Reading a nanobody interface on a PE family protein

The surface this nanobody covers is made of two helical stretches of its target, a PE family protein. Alanines and glycines leave much of it low and open, with valine and leucine side chains among them and charged residues, many of them acidic, close by. Every structure and binding verdict here comes from computation, and none from experiment.

The target sequence is: MSAVPQNANDVVLQLSRLSRELDERTKDLNEADVAAVNAREAAKLAEAQEFLKAEGSVDARKCKAIVATPELRLAAEVAEAGVRGLQRTIRTLQTRIDVGRTYGATIRSEAALAGSGVHGA

The starting nanobody is: DVQLVESGGGLVQPGGSLRLSCAASGFTSSNAYMGWFRQAPGKEREFIGTIQLRSGYTWYAVSEKGRFTISRDNSKNTLYLQMNSLRPEDTAVYYCARIEFERGVPPEIYWGQGTLVTVSS

Backbone model:
Amino acid sequence: MSAVPQNANDVVLQLSRLSRELDERTKDLNEADVAAVNAREAAKLAEAQEFLKAEGSVDARKCKAIVATPELRLAAEVAEAGVRGLQRTIRTLQTRIDVGRTYGATIRSEAALAGSGVHGA
Amino acid sequence: DVQLVESGGGLVQPGGSLRLSCAASGFTSSNAYMGWFRQAPGKEREFIGTIQLRSGYTWYAVSEKGRFTISRDNSKNTLYLQMNSLRPEDTAVYYCARIEFERGVPPEIYWGQGTLVTVSS
């Protein structure tokens, strides 16, 4: 049932697809990193501005600044989670590519042994 | 003009299921995140999960893992939230959000009007 010659083309096509997807996710990660840095800086700046405007004890001013900047802080948290998610996706793609290369090597080894007749000492 | 419109909320019995929809219109950026949040009476808005539109990667709050699934139909610019095994503590107004990251400006968050989900026998 094993169709070693039949599986070689499928492995090549799968590896090509995975490689293209990896390239695209890498571009996405670069964009997500920039977005995360921008969002974090925007949230920090907004919090600092609200702290400077706030009155009261230092602790009260910190709380007021946090309460005043929930949307920018949320955007930063979402952006950072996106970076972590893309990193995981990229690691998964790399693992699938590694598995596919191993499977391709196995298919080639079996085909070479079948064609050469030198298998088995 | 940009708009997010949630629908699909209503009354459901504990253990039941419900699917929320969020139709997006007027947005031009493809590098955005969309997500679902909820706010129970007297509580702060709570993150449920999000999807990066370009990559399709989704991630969820730890407390919601396994019960809720976020999906999208890019051809209809619609985001979905499938909620299963609903409990009374899931009673809340559910919000769709879109977070756009544009170079050189603070992130912008767009919210829908919300749709009420009540889980009660």

Residues are numbered sequentially along each chain, with no antibody scheme. The starting nanobody, our first running best, meets the target with its framework and all three binding loops, CDR1, CDR2 and CDR3.

In the first design, p.Pro107Gly, the predicted interaction with the target is greatly weakened. Pro107 in the binder's CDR3 rests against target Ala39 and Ala75, and with glycine there the nanobody has no reliable modelled position. Proline offers a nonpolar ring and restrains the backbone, so glycine probably costs both surface fit and loop shape. Proline stays.

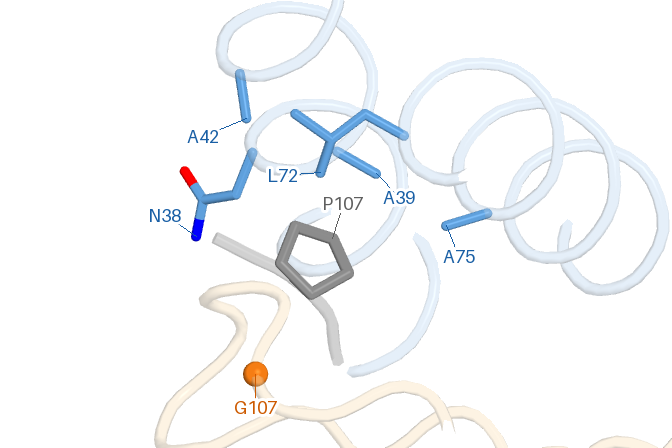
The p.Pro107Gly substitution, with the old side chain in gray, the new residue in orange, and target Asn38, Ala39, Ala42, Leu72 and Ala75 in blue. Only one of the repeated predictions is pictured each time, with dashes for its possible hydrogen bonds; a bond that most other predictions lack is treated as absent in the text.

The next design pairs p.Tyr57Arg with p.Ile109Gly, and the computed verdict is strongly destabilizing for binding. Binder Tyr57 in CDR2 lies over target Gly85, while Ile109 in CDR3 leans on target Glu71. The variant cannot be placed with confidence. A helical glycine leaves room for a flat ring, which arginine may replace poorly, but losing the isoleucine could be just as responsible. Neither substitution is kept.

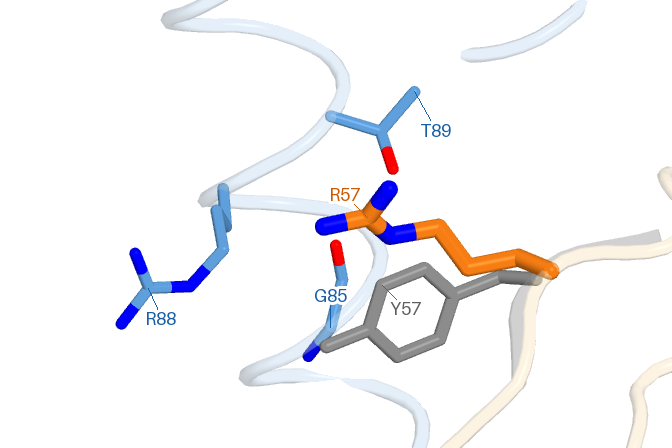
The p.Tyr57Arg substitution near target Gly85, Arg88 and Thr89, with the variant laid onto the earlier design's pose.

Introduced into the binder, p.Glu100Ser improves the predicted affinity. This CDR3 position makes no lasting target contact as either residue. Elsewhere, binder Tyr57 gains a hydrogen bond and close contact with target Thr89, while binder Tyr33 leaves target Val78. Removing a negative charge may help against an acidic surface, or the loop may settle differently, but local contacts do not explain the gain. Ser100 joins the running best.

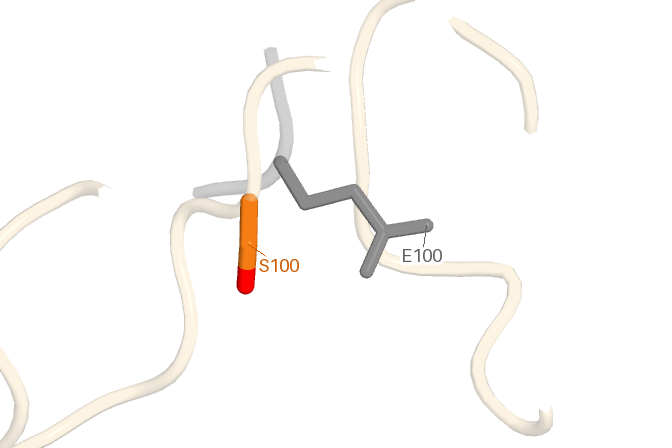
The p.Glu100Ser substitution, with no target residue near enough to draw.

Taken on its own, p.Ile99Met appears to disfavor binding in the model. Ile99 in CDR3 touches target Ala75 and Val78, whereas methionine keeps only Val78. Binder Pro107 also loses target Ala75, although Phe101 picks it up and CDR2 gains contacts with target Asp28. Branched isoleucine seems to fit this spot better than a longer, more flexible chain, and it is retained.

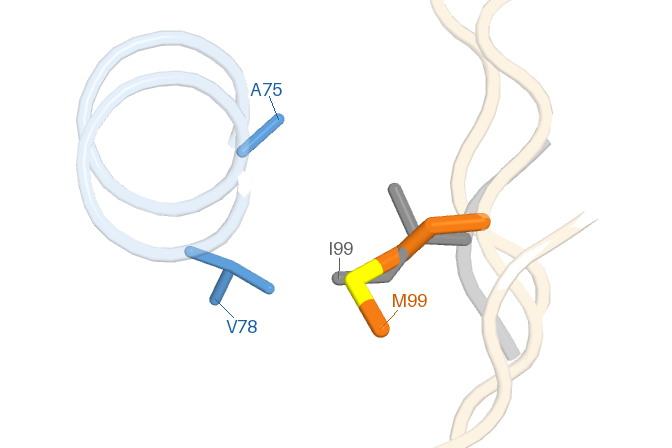
The p.Ile99Met substitution beside target Ala75 and Val78.

In the p.Ile109Ser design, the modelled interaction is much weaker. In the running best, binder Ile109 sits against target Glu71, Leu74 and Ala75, and with serine no dependable arrangement of the complex emerges. A small polar group presumably cannot cover this largely nonpolar patch, which suggests that glycine here contributed to the earlier paired loss. Ile109 stays.

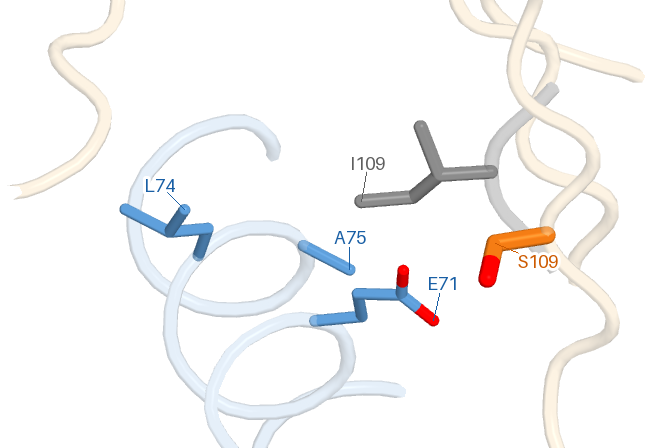
The p.Ile109Ser substitution beside target Glu71, Leu74 and Ala75.

For p.Phe101Pro, the predicted verdict is severely destabilizing for binding. The ring of Phe101 in CDR3 spans target Ala35 and Ala79, one from each helical stretch, and the proline variant finds no convincing placement. Small alanines let a large ring approach closely. Proline lacks that reach and may also bend the loop, and it is not carried forward.

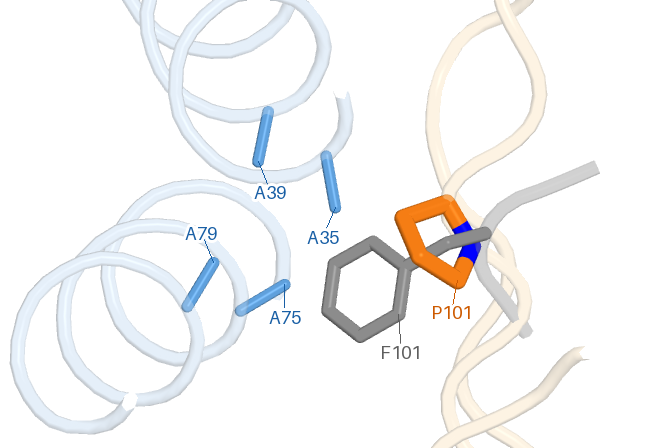
The p.Phe101Pro substitution with target Ala35, Ala39, Ala75 and Ala79.

Introduced together, p.Glu102Gly and p.Pro106Val badly compromise the expected affinity. In CDR3, position 102 has no stable target contact before or after. Pro106 only grazes target Ala42 and Leu72, and valine sits more firmly on Ala42, so the contacts do not explain the loss. Adding a glycine while removing a proline could make the loop too mobile. Both are dropped.

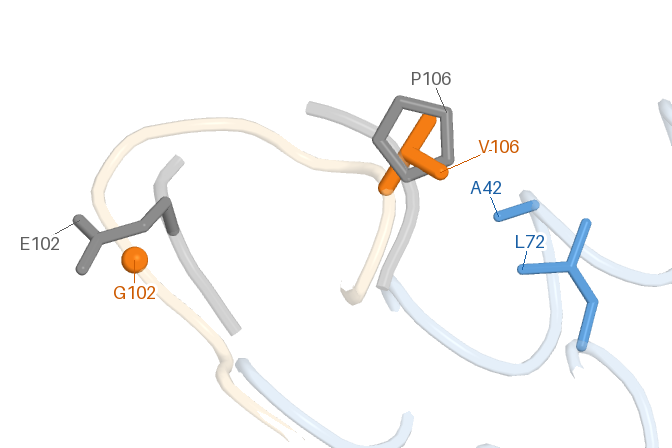
The p.Pro106Val and p.Glu102Gly substitutions with target Ala42 and Leu72.

Taken as a pair, p.Asn31Asp and p.Arg54Lys appear roughly neutral for computed binding. Asn31 in the binder's CDR1 brushes target Glu31, and aspartate gives up that touch. In CDR2, lysine keeps the salt bridge that Arg54 makes with target Glu31, though not its snug contact. Preserving the positive charge may be what counts. The running best is unchanged.

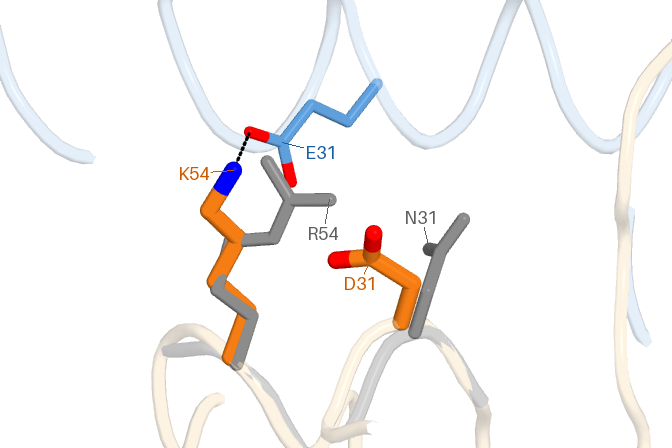
The p.Arg54Lys and p.Asn31Asp substitutions around target Glu31.

In the design with p.Asn31Ser and p.Thr58Ile, the predicted interaction is strengthened. Serine skims target Glu31 much as asparagine does, and position 58 in CDR2 holds no persistent contact either way. The gains lie elsewhere: framework Phe47 meets target Ala81, and binder Trp59 hydrogen bonds to the backbone of target Val78. Isoleucine may steady the strand next to Trp59, but neither substitution is isolated here. Both enter the running best.

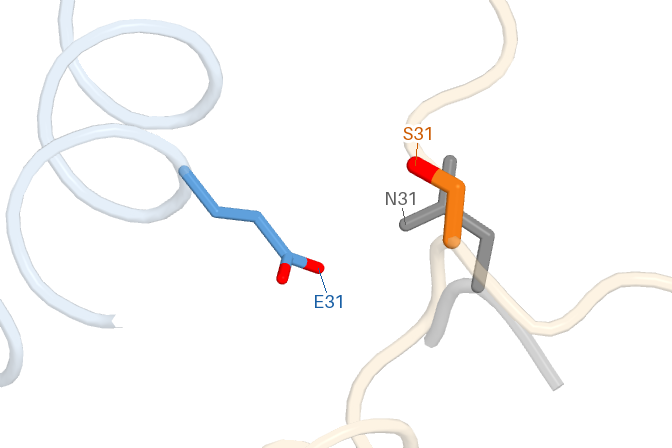
The p.Asn31Ser substitution next to target Glu31.

The following design combines the reversion p.Ser31Asn with p.Gln52Phe, and the computed verdict is destabilizing for binding. Binder position 31 remains at the fringe of target Glu31. Gln52 in CDR2 hydrogen bonds to the backbone of target Asp28 and lies against Glu31, while phenylalanine touches both without that bond. Binder Ser55 gains a hydrogen bond to target Asp28, and Pro107 reaches target Leu72. A bulky ring may suit these acids poorly, or the reversion may undo an earlier gain. The pair is set aside.

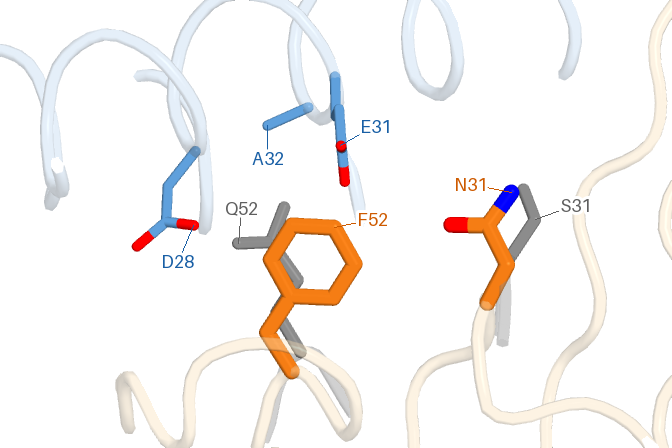
The p.Gln52Phe and p.Ser31Asn substitutions with target Asp28, Glu31 and Ala32.

Placed in the running best, p.Trp59Ser and p.Pro106Tyr lower the modelled affinity. Trp59 in CDR2 covers target Ala81 and Gly82 and bonds to the Val78 backbone. Serine keeps Ala81 and bonds to its backbone instead, leaving Gly82 uncovered. Tyr106 reaches target Ala42, Leu45 and Leu72, but amid other shifts binder Gln52 loses its hold on target Asp28 and Glu31. The added CDR3 contact may not repay the loss of tryptophan's broad face. Neither is kept.

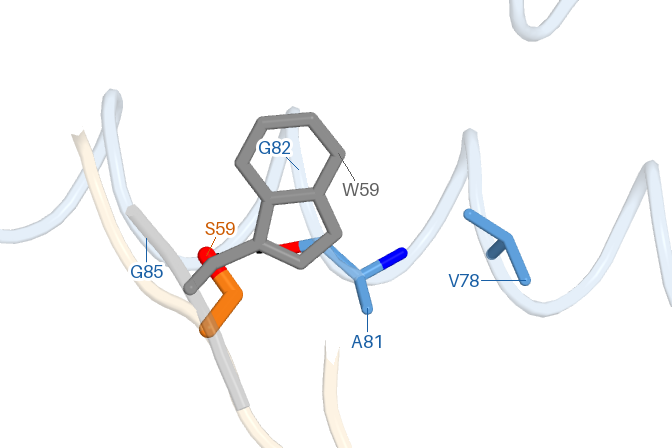
The p.Trp59Ser substitution over target Val78, Ala81, Gly82 and Gly85.

Taken together, p.Tyr33Gly and p.Ile109Tyr are predicted to disfavor binding. Glycine removes the CDR1 contact with target Ala79. Tyr109 still meets target Glu71 and adds Ala75, including a hydrogen bond to its backbone. Framework Glu44 gains a salt bridge to target Arg73, while binder Gln52 and Arg54 lose contacts around target Asp28 and Glu31. The gap left by Tyr33 or the bulk of Tyr109 could be shifting the nanobody. The running best stands.

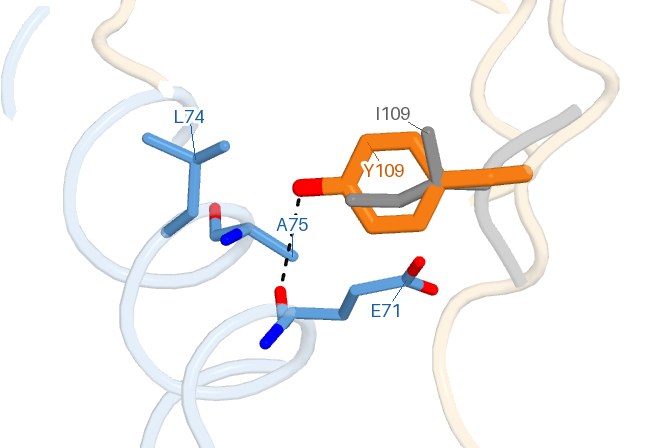
The p.Ile109Tyr substitution beside target Glu71, Leu74 and Ala75.

In the design carrying p.Gln52Arg and p.Ser55His, the computed interaction is weakened. Arginine trades glutamine's hydrogen bond to the target backbone for salt bridges with Asp28 and Glu31. Histidine hydrogen bonds to and presses against target Asp28, which Ser55 scarcely reaches. However, binder Arg54 and Tyr57 lose close contact with target Glu31 and Leu86 respectively, and Trp59 gives up its Val78 bond while gaining target Gly85 and Leu86. The larger side chains may crowd CDR2 despite the matching charges, and both are discarded.

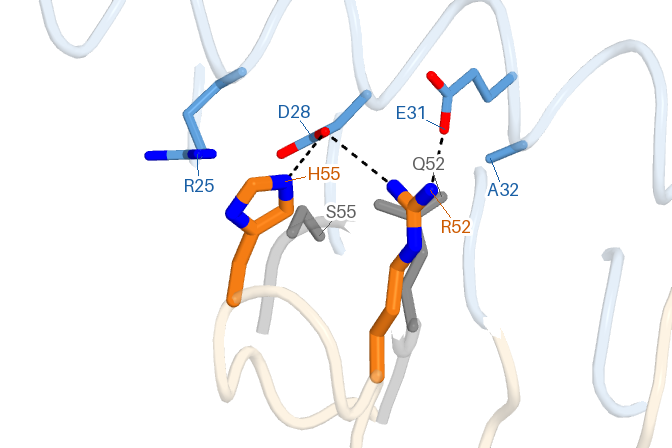
The p.Gln52Arg and p.Ser55His substitutions with target Arg25, Asp28, Glu31 and Ala32.

For p.Trp59Thr with p.Phe101Leu, the predicted verdict is strongly destabilizing for binding. Like serine, Thr59 touches target Ala81 and bonds to its backbone but loses Gly82 and the Val78 bond. Leu101 still reaches target Ala35 and Ala79. Binder Gln52 and Tyr57 lose hydrogen bonds to the target backbone, although Tyr33 and Pro107 gain contacts. Smaller side chains probably cover less surface than the aromatic rings, even where the partners are the same. Both rings stay.

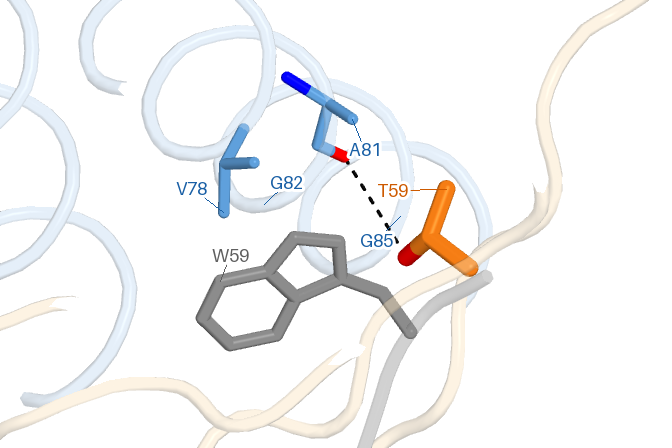
The p.Trp59Thr substitution over target Val78, Ala81, Gly82 and Gly85.

Introduced into the binder, p.Gln52Leu and p.Glu102Ala give an improved predicted affinity. Leucine forgoes glutamine's hydrogen bond and nestles against target Asp28 and Glu31, while Ala102 just reaches target Asn38. Binder Arg54 sits less closely on target Glu31 but gains a salt bridge to Glu24, binder Ser55 bonds to target Asp28, and framework Glu44 pairs with target Arg73. Leucine may fit the carbon stems of the acids better than phenylalanine or arginine, and alanine removes a negative charge without glycine's flexibility. Either could explain the gain, and both join the running best.

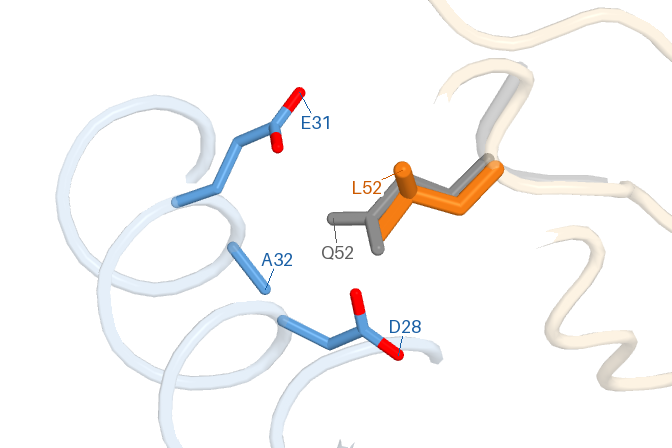
The p.Gln52Leu substitution with target Asp28, Glu31 and Ala32.

On its own, p.Ser55Ala appears to disfavor modelled binding. Without its hydroxyl, this CDR2 residue loses the hydrogen bond to target Asp28 and makes only a glancing contact. The salt bridge from binder Arg54 to target Glu24 also goes, as does the contact of Phe47 with target Glu77. The hydroxyl seems to help position the loop, and serine stays.

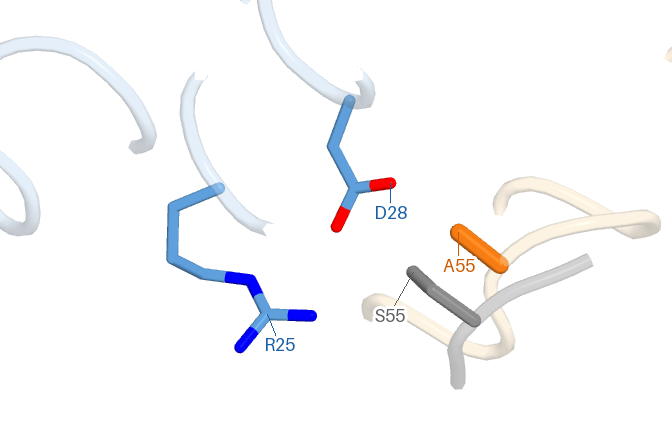
The p.Ser55Ala substitution near target Arg25 and Asp28.

The best design overall carries p.Asn31Ser, p.Gln52Leu, p.Thr58Ile, p.Glu100Ser and p.Glu102Ala. It is predicted to bind far better than the start, with a confidently modelled interface.

Its sequence is: DVQLVESGGGLVQPGGSLRLSCAASGFTSSSAYMGWFRQAPGKEREFIGTILLRSGYIWYAVSEKGRFTISRDNSKNTLYLQMNSLRPEDTAVYYCARISFARGVPPEIYWGQGTLVTVSS

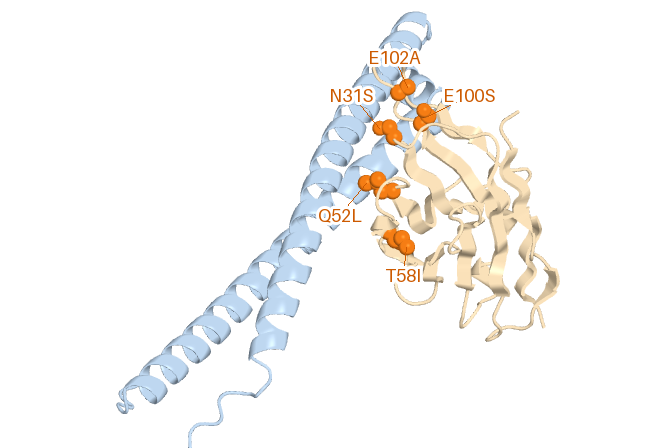
The whole final complex, with the target in pale blue, the binder in pale orange, and side chains that differ from the start as orange spheres.

The predictions favor a binder that lays broad nonpolar side chains over this target's small residues: Tyr33 and Phe101 on Ala35 and Ala79, Trp59 on Ala81 and Gly82, Tyr57 around Gly85, and Pro107 on Ala39 and Ala75. Isoleucine suits binder positions 99 and 109, and framework Phe37, Phe47 and Trp111 extend the cover around target Leu74 and Val78. Facing target Glu24, Asp28 and Glu31, the favored arrangement is a positive charge at 54, a small hydrogen bond donor at 55 and, on paired evidence only, leucine at 52.

The predictions also favor serine over glutamate at binder position 100, and perhaps alanine at 102. They argue against shrinking the aromatic contacts, putting glycine into CDR3 and crowding positions 52 and 55, even when a larger side chain adds contacts of its own.